# Side-chain changes in a nanobody against a DUF4177 protein

The binder, a nanobody, covered a surface formed by two helices and a loop on a DUF4177 domain-containing protein from Couchioplanes caeruleus. That surface mixed hydrophobic side chains with acidic groups and exposed backbone.

Target sequence: MTAPRPPRWFSAEDIVHGRVSLAGYPFRYIWINATPSSGFRVTVASGSTVAAMVDMVFTAAEMLEAEGWQVVNFEQDGKVAYLRRPA

Starting nanobody: QVQLVESGGGLVQAGGSLRLSCAASGITVSNYNMAWYRQDPGKQRALVARIFRNGNTIYDDSVKGRFTISRDNAKNTVHLQMNSLKPEDTAVYYCNAYRITVPSDYWGQGTQVTVSS

Structure prediction before any mutation:
Amino acid sequence: MTAPRPPRWFSAEDIVHGRVSLAGYPFRYIWINATPSSGFRVTVASGSTVAAMVDMVFTAAEMLEAEGWQVVNFEQDGKVAYLRRPA
Amino acid sequence: QVQLVESGGGLVQAGGSLRLSCAASGITVSNYNMAWYRQDPGKQRALVARIFRNGNTIYDDSVKGRFTISRDNAKNTVHLQMNSLKPEDTAVYYCNAYRITVPSDYWGQGTQVTVSS
Repeated sequence: MTAPRPPRWFSAEDIVHGRVSLAGYPFRYIWINATPSSGFRVTVASGSTVAAMVDMVFTAAEMLEAEGWQVVNFEQDGKVAYLRRPA
Repeated sequence: QVQLVESGGGLVQAGGSLRLSCAASGITVSNYNMAWYRQDPGKQRALVARIFRNGNTIYDDSVKGRFTISRDNAKNTVHLQMNSLKPEDTAVYYCNAYRITVPSDYWGQGTQVTVSS
């Protein structure tokens, strides 16, 4: 039996809203961004689509850091994060 | 096994306050991202407030400044202080425990909040 290869990408919105599980996740490198994959809407201040994206990415990254992941790099002014966990 | 039990709901007049409580067993609340969700009839559950493992909080914009989520690690409980209640706050409120390394969340049974005008 072949298990499907899990994705490396996760939506920060999905992480913050509890829609992601990394239980049994096999890889040590992932990346996240602010792209929503659900119909949930977050109301934010004017001019704040970029700020809301960055806040979402940072919030998700902090949740992952609490589980032993480390941010390796940010791209796109904080809208993308690359994370690694130790072996 | 894991159990989340909500209490503190009820009927209250607009402008009033309620304090919801979530008593947890089988988990330690400080090890989870704890939250309150609400469910309106015919809709999916929506996040109201979350307290992260590190103590940071987020709120839905409609409740900012009126609701406060808090955690009592010694009593293993999570609370939602709901002030300045409005009729649109009427919903079933659920306690939720989420941790990204656990396969699925835990949910309570829900507590009804009804705000009369």

Numbering ran sequentially along each chain, without an antibody scheme. All structures and binding effects came from computation, not measurement.

## Trial 1: N33R

N33R was predicted to make the nanobody bind far worse. Asn33, in CDR1, had only grazed target Met63, and with arginine the complex could not be placed reliably. A long, charged side chain probably suited that hydrophobic neighbour poorly. The starting design remained the running best.

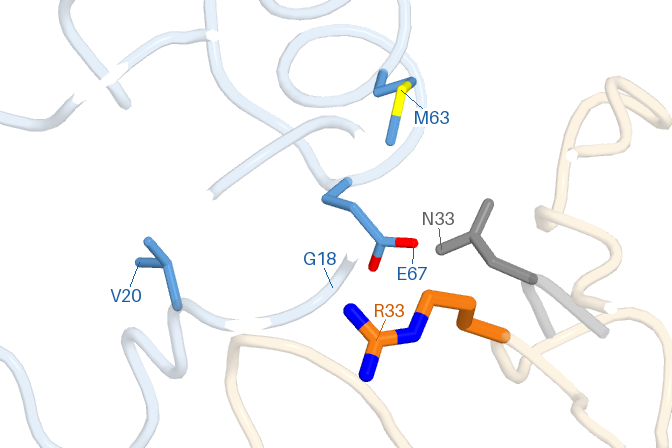
N33R near target Gly18, Val20, Met63 and Glu67, with the old side chain gray, the new one orange and target residues blue. Only one of the repeated predictions is pictured each time, with dashes for its possible hydrogen bonds; the description keeps to bonds found in a majority of the models.

## Trial 2: R99Y

Applied to the running best, R99Y disfavored predicted binding and was dropped. Arg99, in CDR3, had packed against target Glu67 and formed a salt bridge with it. The tyrosine variant's position was uncertain, so the cause was unresolved, though a bulky, rigid ring may have fitted badly there.

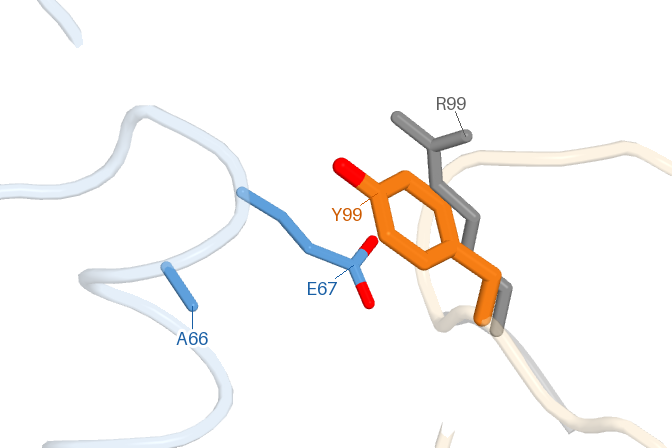
R99Y beside target Ala66 and Glu67.

## Trial 3: Y98V

The Y98V variant's modelled hold on the target was much looser than the running best's. Tyr98, in CDR3, had lain against target Gly18 and Met63 and hydrogen-bonded to the backbone of Val20. No dependable complex emerged with valine, which presumably was too short for the packing and had no polar tip. The change was discarded.

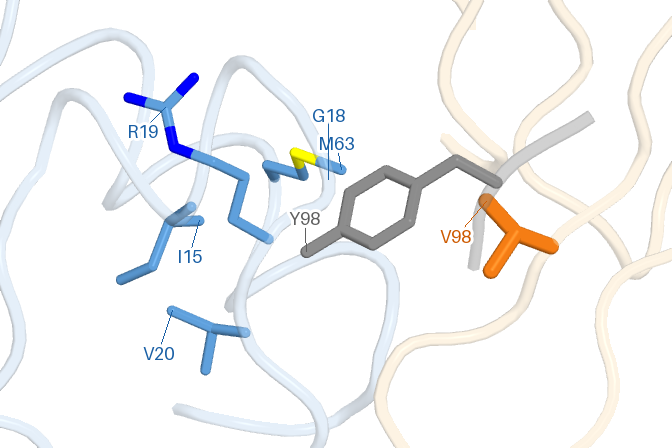
Y98V among target Ile15, Gly18, Arg19, Val20 and Met63.

## Trial 4: N33I+Y98N+I100V

Together, N33I+Y98N+I100V made the nanobody a far worse predicted binder, and none was kept. The variant, whose placement was unreliable, had exchanged Asn33 for a hydrophobic residue, lost the Tyr98 ring and shortened Ile100. That CDR3 isoleucine had nestled among target Ile15, Val20, Leu22, Leu64 and Glu67. Losing the ring was a plausible cause given trial 3, but no change was isolated.

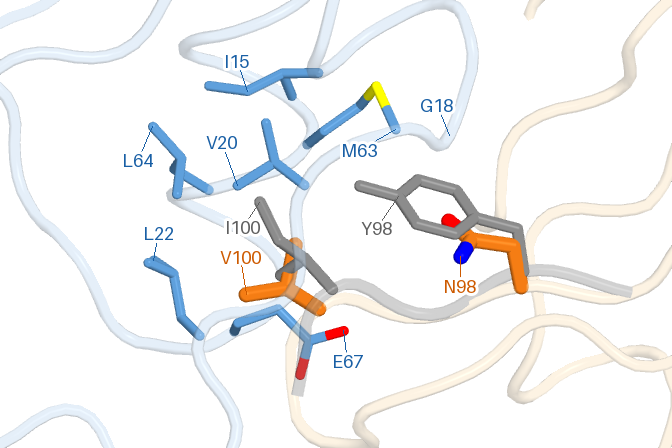
I100V and Y98N, laid onto the earlier design's pose, with target Ile15, Gly18, Val20, Leu22, Met63, Leu64 and Glu67.

## Trial 5: Y98F

Y98F strongly disfavored computed binding and was rejected. Phenylalanine kept the ring that had met target Gly18 and Met63, removing only the hydroxyl, yet no convincing binding mode was found. This suggested that tyrosine's hydrogen bond to the target Val20 backbone mattered, and that hydrophobic bulk alone was insufficient.

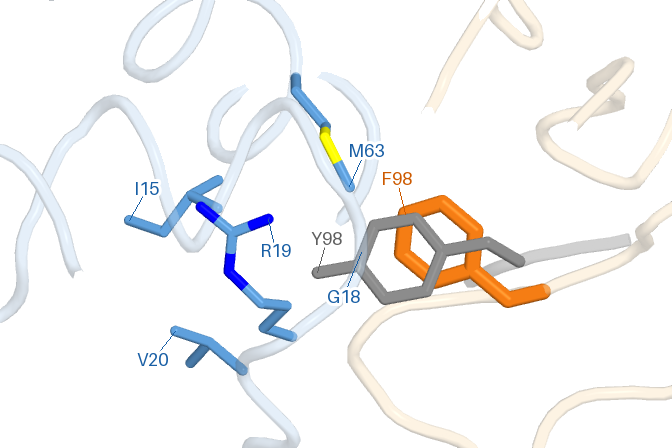
Y98F with target Ile15, Gly18, Arg19, Val20 and Met63.

## Trial 6: R53G+R99Q+D105Y

With R53G+R99Q+D105Y, the predicted hold was far looser, and the running best stood. Arg53, in CDR2, had packed on target Ala66 and hydrogen-bonded to its backbone, and both arginines had formed salt bridges with target Glu67. Asp105, in CDR3, had merely brushed target Gly18. The variant could not be positioned with confidence, and the effects of lost packing, lost charge and an added ring were inseparable.

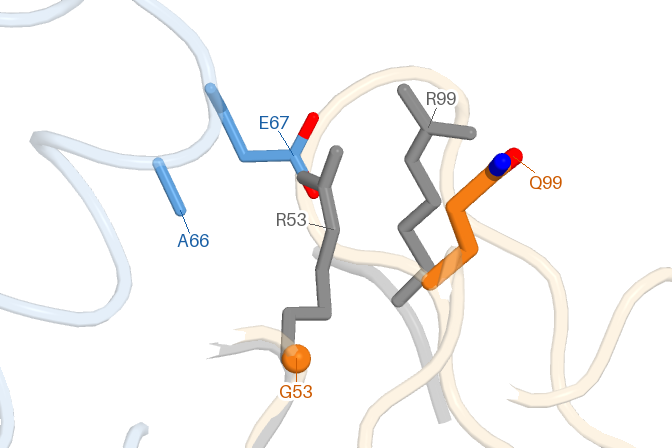
R53G and R99Q, laid onto the earlier design's pose, beside target Ala66 and Glu67.

## Trial 7: R50M

R50M was expected to make the nanobody bind worse and was not retained. Arg50, in CDR2, had donated a hydrogen bond to the backbone of target Val16. Methionine offered length but no side-chain donor, a likely reason for the decline, although the variant's geometry stayed uncertain.

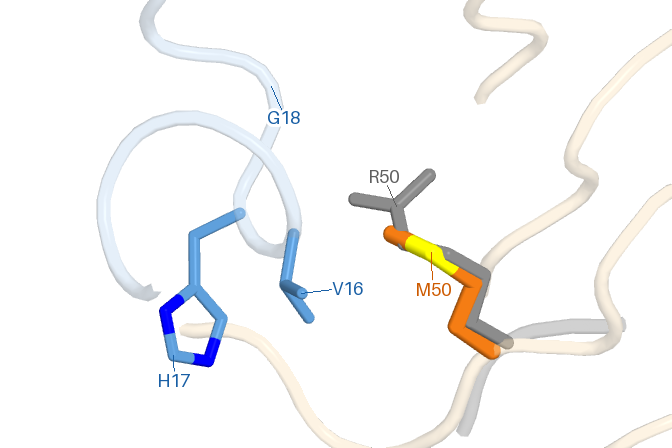
R50M near target Val16, His17 and Gly18.

## Trial 8: I100G

Applied to the running best, I100G heavily disfavored modelled binding and was set aside. Besides filling the hollow lined by target Ile15, Val20, Leu22 and Leu64, Ile100 had made a backbone-to-backbone hydrogen bond with Leu22. Glycine gave no trustworthy complex; it probably left the hollow empty and made CDR3 more flexible.

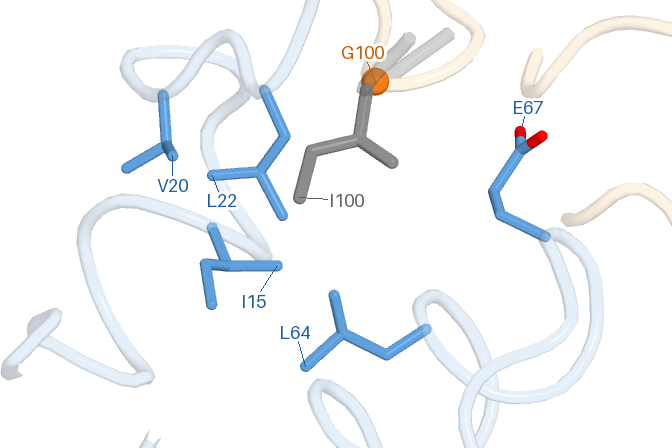
I100G, laid onto the earlier design's pose, among target Ile15, Val20, Leu22, Leu64 and Glu67.

## Trial 9: I100Y

The I100Y variant's computed grip was also much looser than the running best's, so isoleucine stayed. No reliable arrangement was found for tyrosine, whose ring and hydroxyl were probably too large and polar for the same hollow. Taken with glycine, this pointed to a site that needed filling but had limited room.

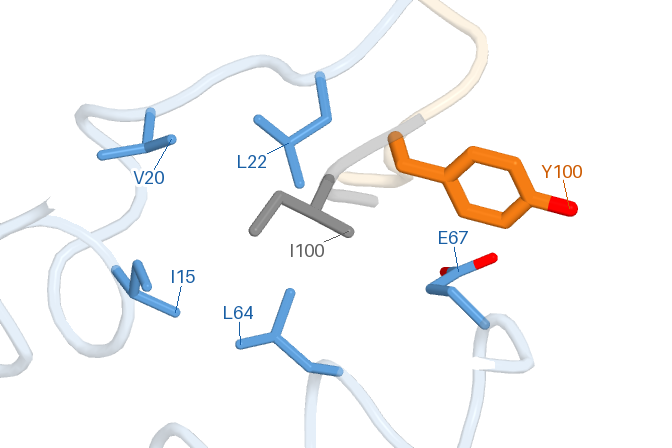
I100Y, laid onto the earlier design's pose, among target Ile15, Val20, Leu22, Leu64 and Glu67.

## Trial 10: T101V

T101V was predicted to make the nanobody bind better, and the variant became the running best. Thr101, in CDR3, had both packed on and hydrogen-bonded to target Glu67. Valine, similar in shape but with a methyl replacing the hydroxyl, kept only the packing, while Arg99 lost its own packing on Glu67. The lost contacts did not explain the gain, though a nonpolar group may have been easier to bury.

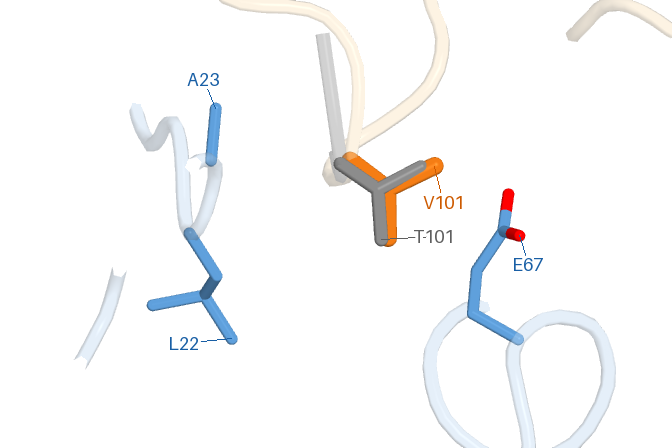
T101V beside target Leu22, Ala23 and Glu67.

## Trial 11: V102L

V102L favored predicted binding and was carried forward. This CDR3 position hydrogen-bonded through its backbone to target Ser21 both before and after. The new contacts lay in CDR2, where Phe52 packed on target Val16 and Asn54 hydrogen-bonded to target Glu62. Leucine therefore seemed to act indirectly, perhaps by shifting how the nanobody sat.

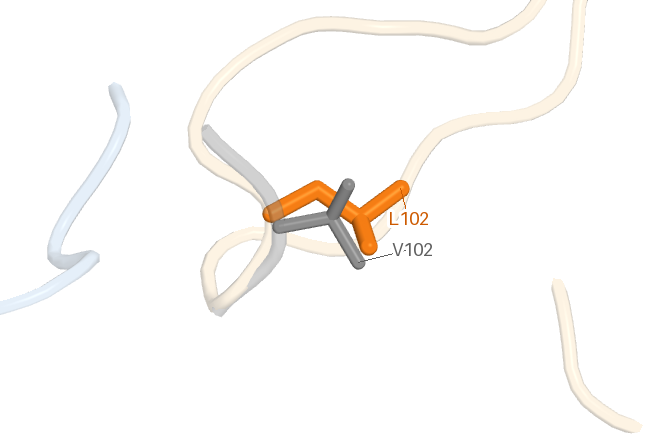
V102L, with no target residue close enough to be drawn.

## Trial 12: R50Q+I58W+I100V

Judged against the running best, R50Q+I58W+I100V had a far looser modelled hold and was abandoned. Glutamine shortened the side chain that had reached the target Val16 backbone, and valine trimmed Ile100. Tryptophan added bulk at CDR2 Ile58, which had only skimmed target Val16 and His17. The complex was poorly defined; losing Arg50 may have contributed, as in trial 7, but the changes could not be separated.

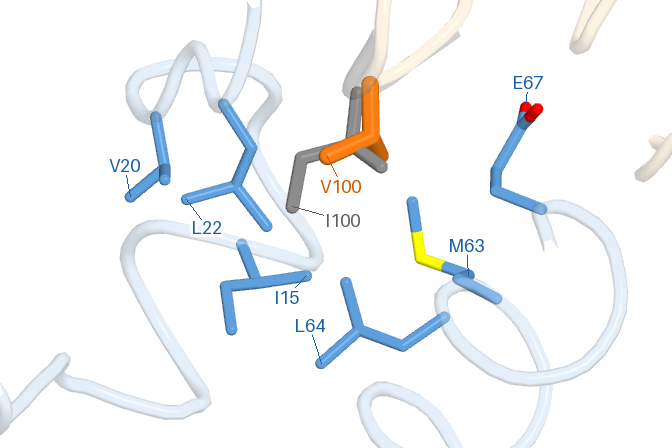
I100V among target Ile15, Val20, Leu22, Met63, Leu64 and Glu67.

## Trial 13: I58L+I100V+P103G

I58L+I100V+P103G made the nanobody a better predicted binder, and all three entered the running best. Leu58 remained at the fringe of target Val16. Val100 packed on target Ile15, Leu22, Met63 and Leu64, kept the backbone bond with Leu22, and added one from its backbone to Glu67. In CDR3, Pro103 had rested on target Ala23, whereas glycine scarcely reached Ser21 and Ala23.

Elsewhere, Tyr98 gained a hydrogen bond to the target Ile15 backbone, and Val101's backbone bonded to target Glu67 and to the Ala23 backbone. The Arg53 salt bridge disappeared, as did the hydrogen bonds from Asn54 to target Glu62 and Leu102 to target Ser21. CDR3 appeared to have resettled, possibly helped by glycine's flexibility, but no single change could be credited. Valine at position 100 was evidently acceptable in this combination.

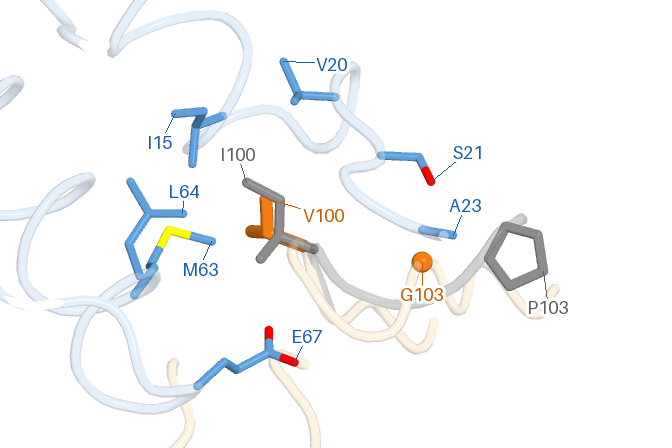
I100V and P103G with target Ile15, Val20, Ser21, Ala23, Met63, Leu64 and Glu67.

## Trial 14: R53M

Applied to the running best, R53M favored computed binding and was kept. Arg53, by then without its salt bridge, had retained a hydrogen bond to the target Ala66 backbone. Methionine packed against Ala66 instead, and the binder's Asn33 settled onto target Met63. A flexible, nonpolar chain plausibly suited the alanine better than an unpaired charge.

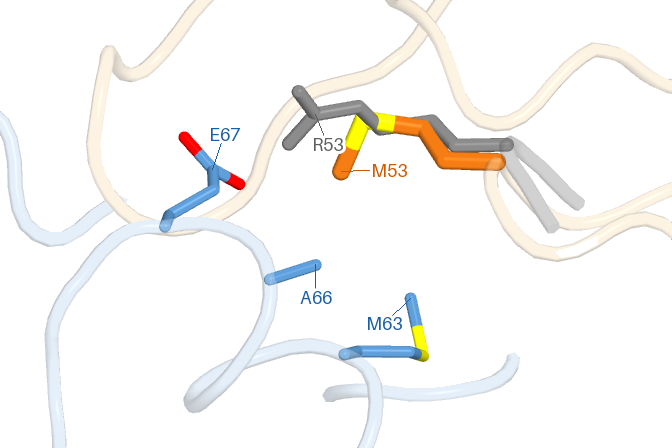
R53M near target Met63, Ala66 and Glu67.

## Trial 15: V101L

The V101L variant's predicted hold was much looser, so valine stayed. Leucine preserved the backbone bonds and the packing on target Glu67 and Trp69, and even reached target Leu22. However, Val100 lost its packing on target Ile15 and Met63, and Asn33 lost Met63 too. The larger side chain seemed to gain a local contact by levering its neighbour partly out of the hollow.

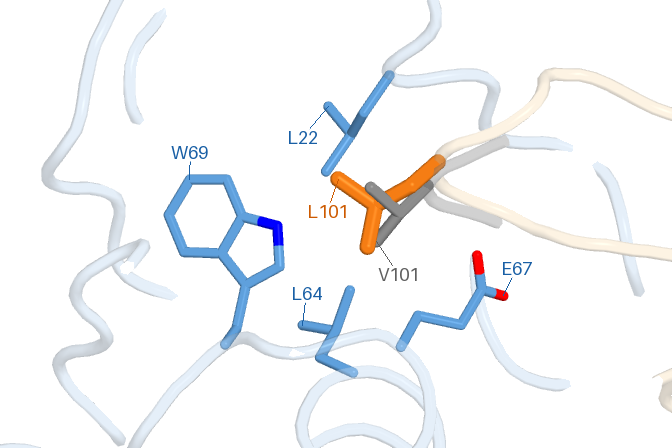
V101L among target Leu22, Leu64, Glu67 and Trp69.

## Trial 16: L58Y

L58Y was predicted to make the nanobody bind about the same, and leucine was retained. Leu58 had hardly met target Val16, whereas tyrosine packed on both Val16 and Met56 of the target. The added contact brought no clear benefit, perhaps because it lay at the rim of the interface.

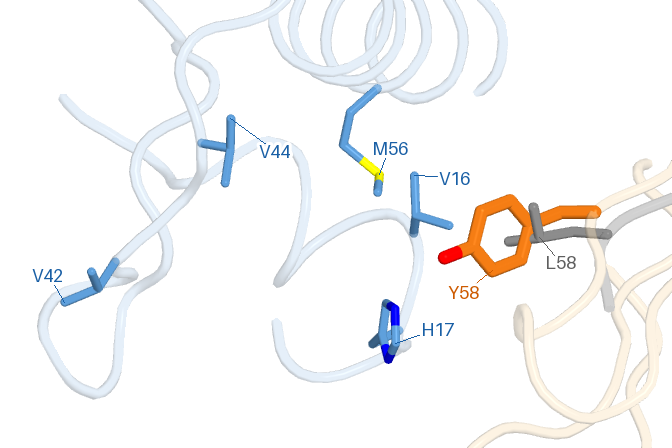
L58Y with target Val16, His17, Val42, Val44 and Met56.

## Trial 17: M53H

M53H disfavored modelled binding and was not adopted. Histidine packed on target Ala66 as methionine had, and the binder's Phe52 gained contact with target Val16, so the contacts did not account for the decline. A stiffer, more polar ring may have matched the alanine less well.

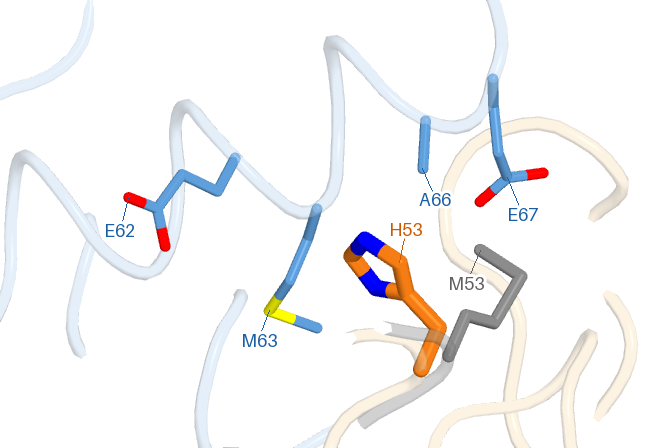
M53H near target Glu62, Met63, Ala66 and Glu67.

## Trial 18: R99T

Judged against the running best, the R99T variant's computed hold was neither clearly firmer nor looser, and arginine stayed. Threonine still packed on target Glu67 but could not form the salt bridge. The charge pair thus appeared dispensable in this design, consistent with bulk having been tyrosine's problem in trial 2.

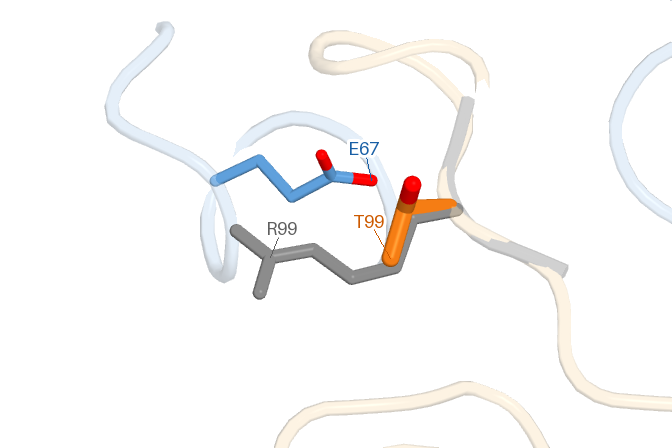
R99T beside target Glu67.

## The best design and the target's preferences

The best design, from trial 14, carried R53M+I58L+I100V+T101V+V102L+P103G. It was predicted to bind far better than the starting nanobody, with a confidently modelled interface.

Final nanobody: QVQLVESGGGLVQAGGSLRLSCAASGITVSNYNMAWYRQDPGKQRALVARIFMNGNTLYDDSVKGRFTISRDNAKNTVHLQMNSLKPEDTAVYYCNAYRVVLGSDYWGQGTQVTVSS

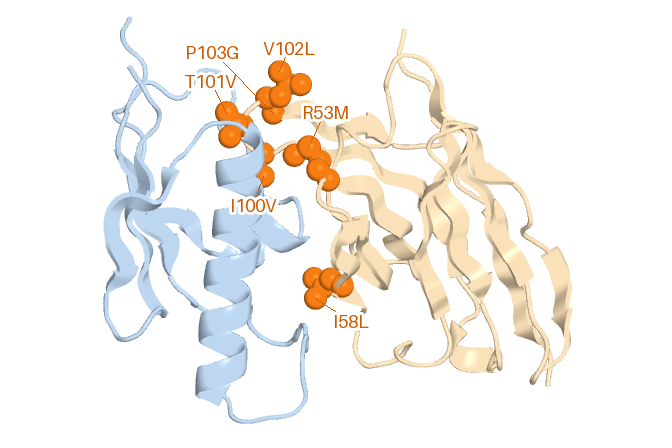
The whole final complex, with the target pale blue, the binder pale orange and side chains that differ from the start shown as orange spheres.

The predictions favored an interface centred on CDR3. Position 98 called for tyrosine, with its ring on target Gly18 and Met63 and its hydroxyl available to the Ile15 and Val20 backbone. Position 100 suited a branched aliphatic residue, valine or isoleucine, in the hollow around target Ile15, Val20, Leu22 and Leu64. Position 101 favored compact, nonpolar valine against target Glu67 and Trp69. Backbone hydrogen bonds tied this stretch to target Leu22, Ala23 and Glu67. Leu102 seemed to help indirectly, while Gly103 was supported only in combination.

Around that core, the predictions favored Arg50 as a donor to the target Val16 backbone, Met53 against target Ala66, and Asn33 beside target Met63. The binder's Tyr37 and Leu47 met target His17, and its Phe52 covered target Thr59 and Met63, though none of these was varied. Positions 58 and 99 allowed some latitude, and salt bridges to target Glu67 appeared optional.

The predictions argued against removing Tyr98's hydroxyl or Arg50's donor group, emptying or overfilling position 100, enlarging position 101, or placing arginine at 33, histidine at 53 or tyrosine at 99.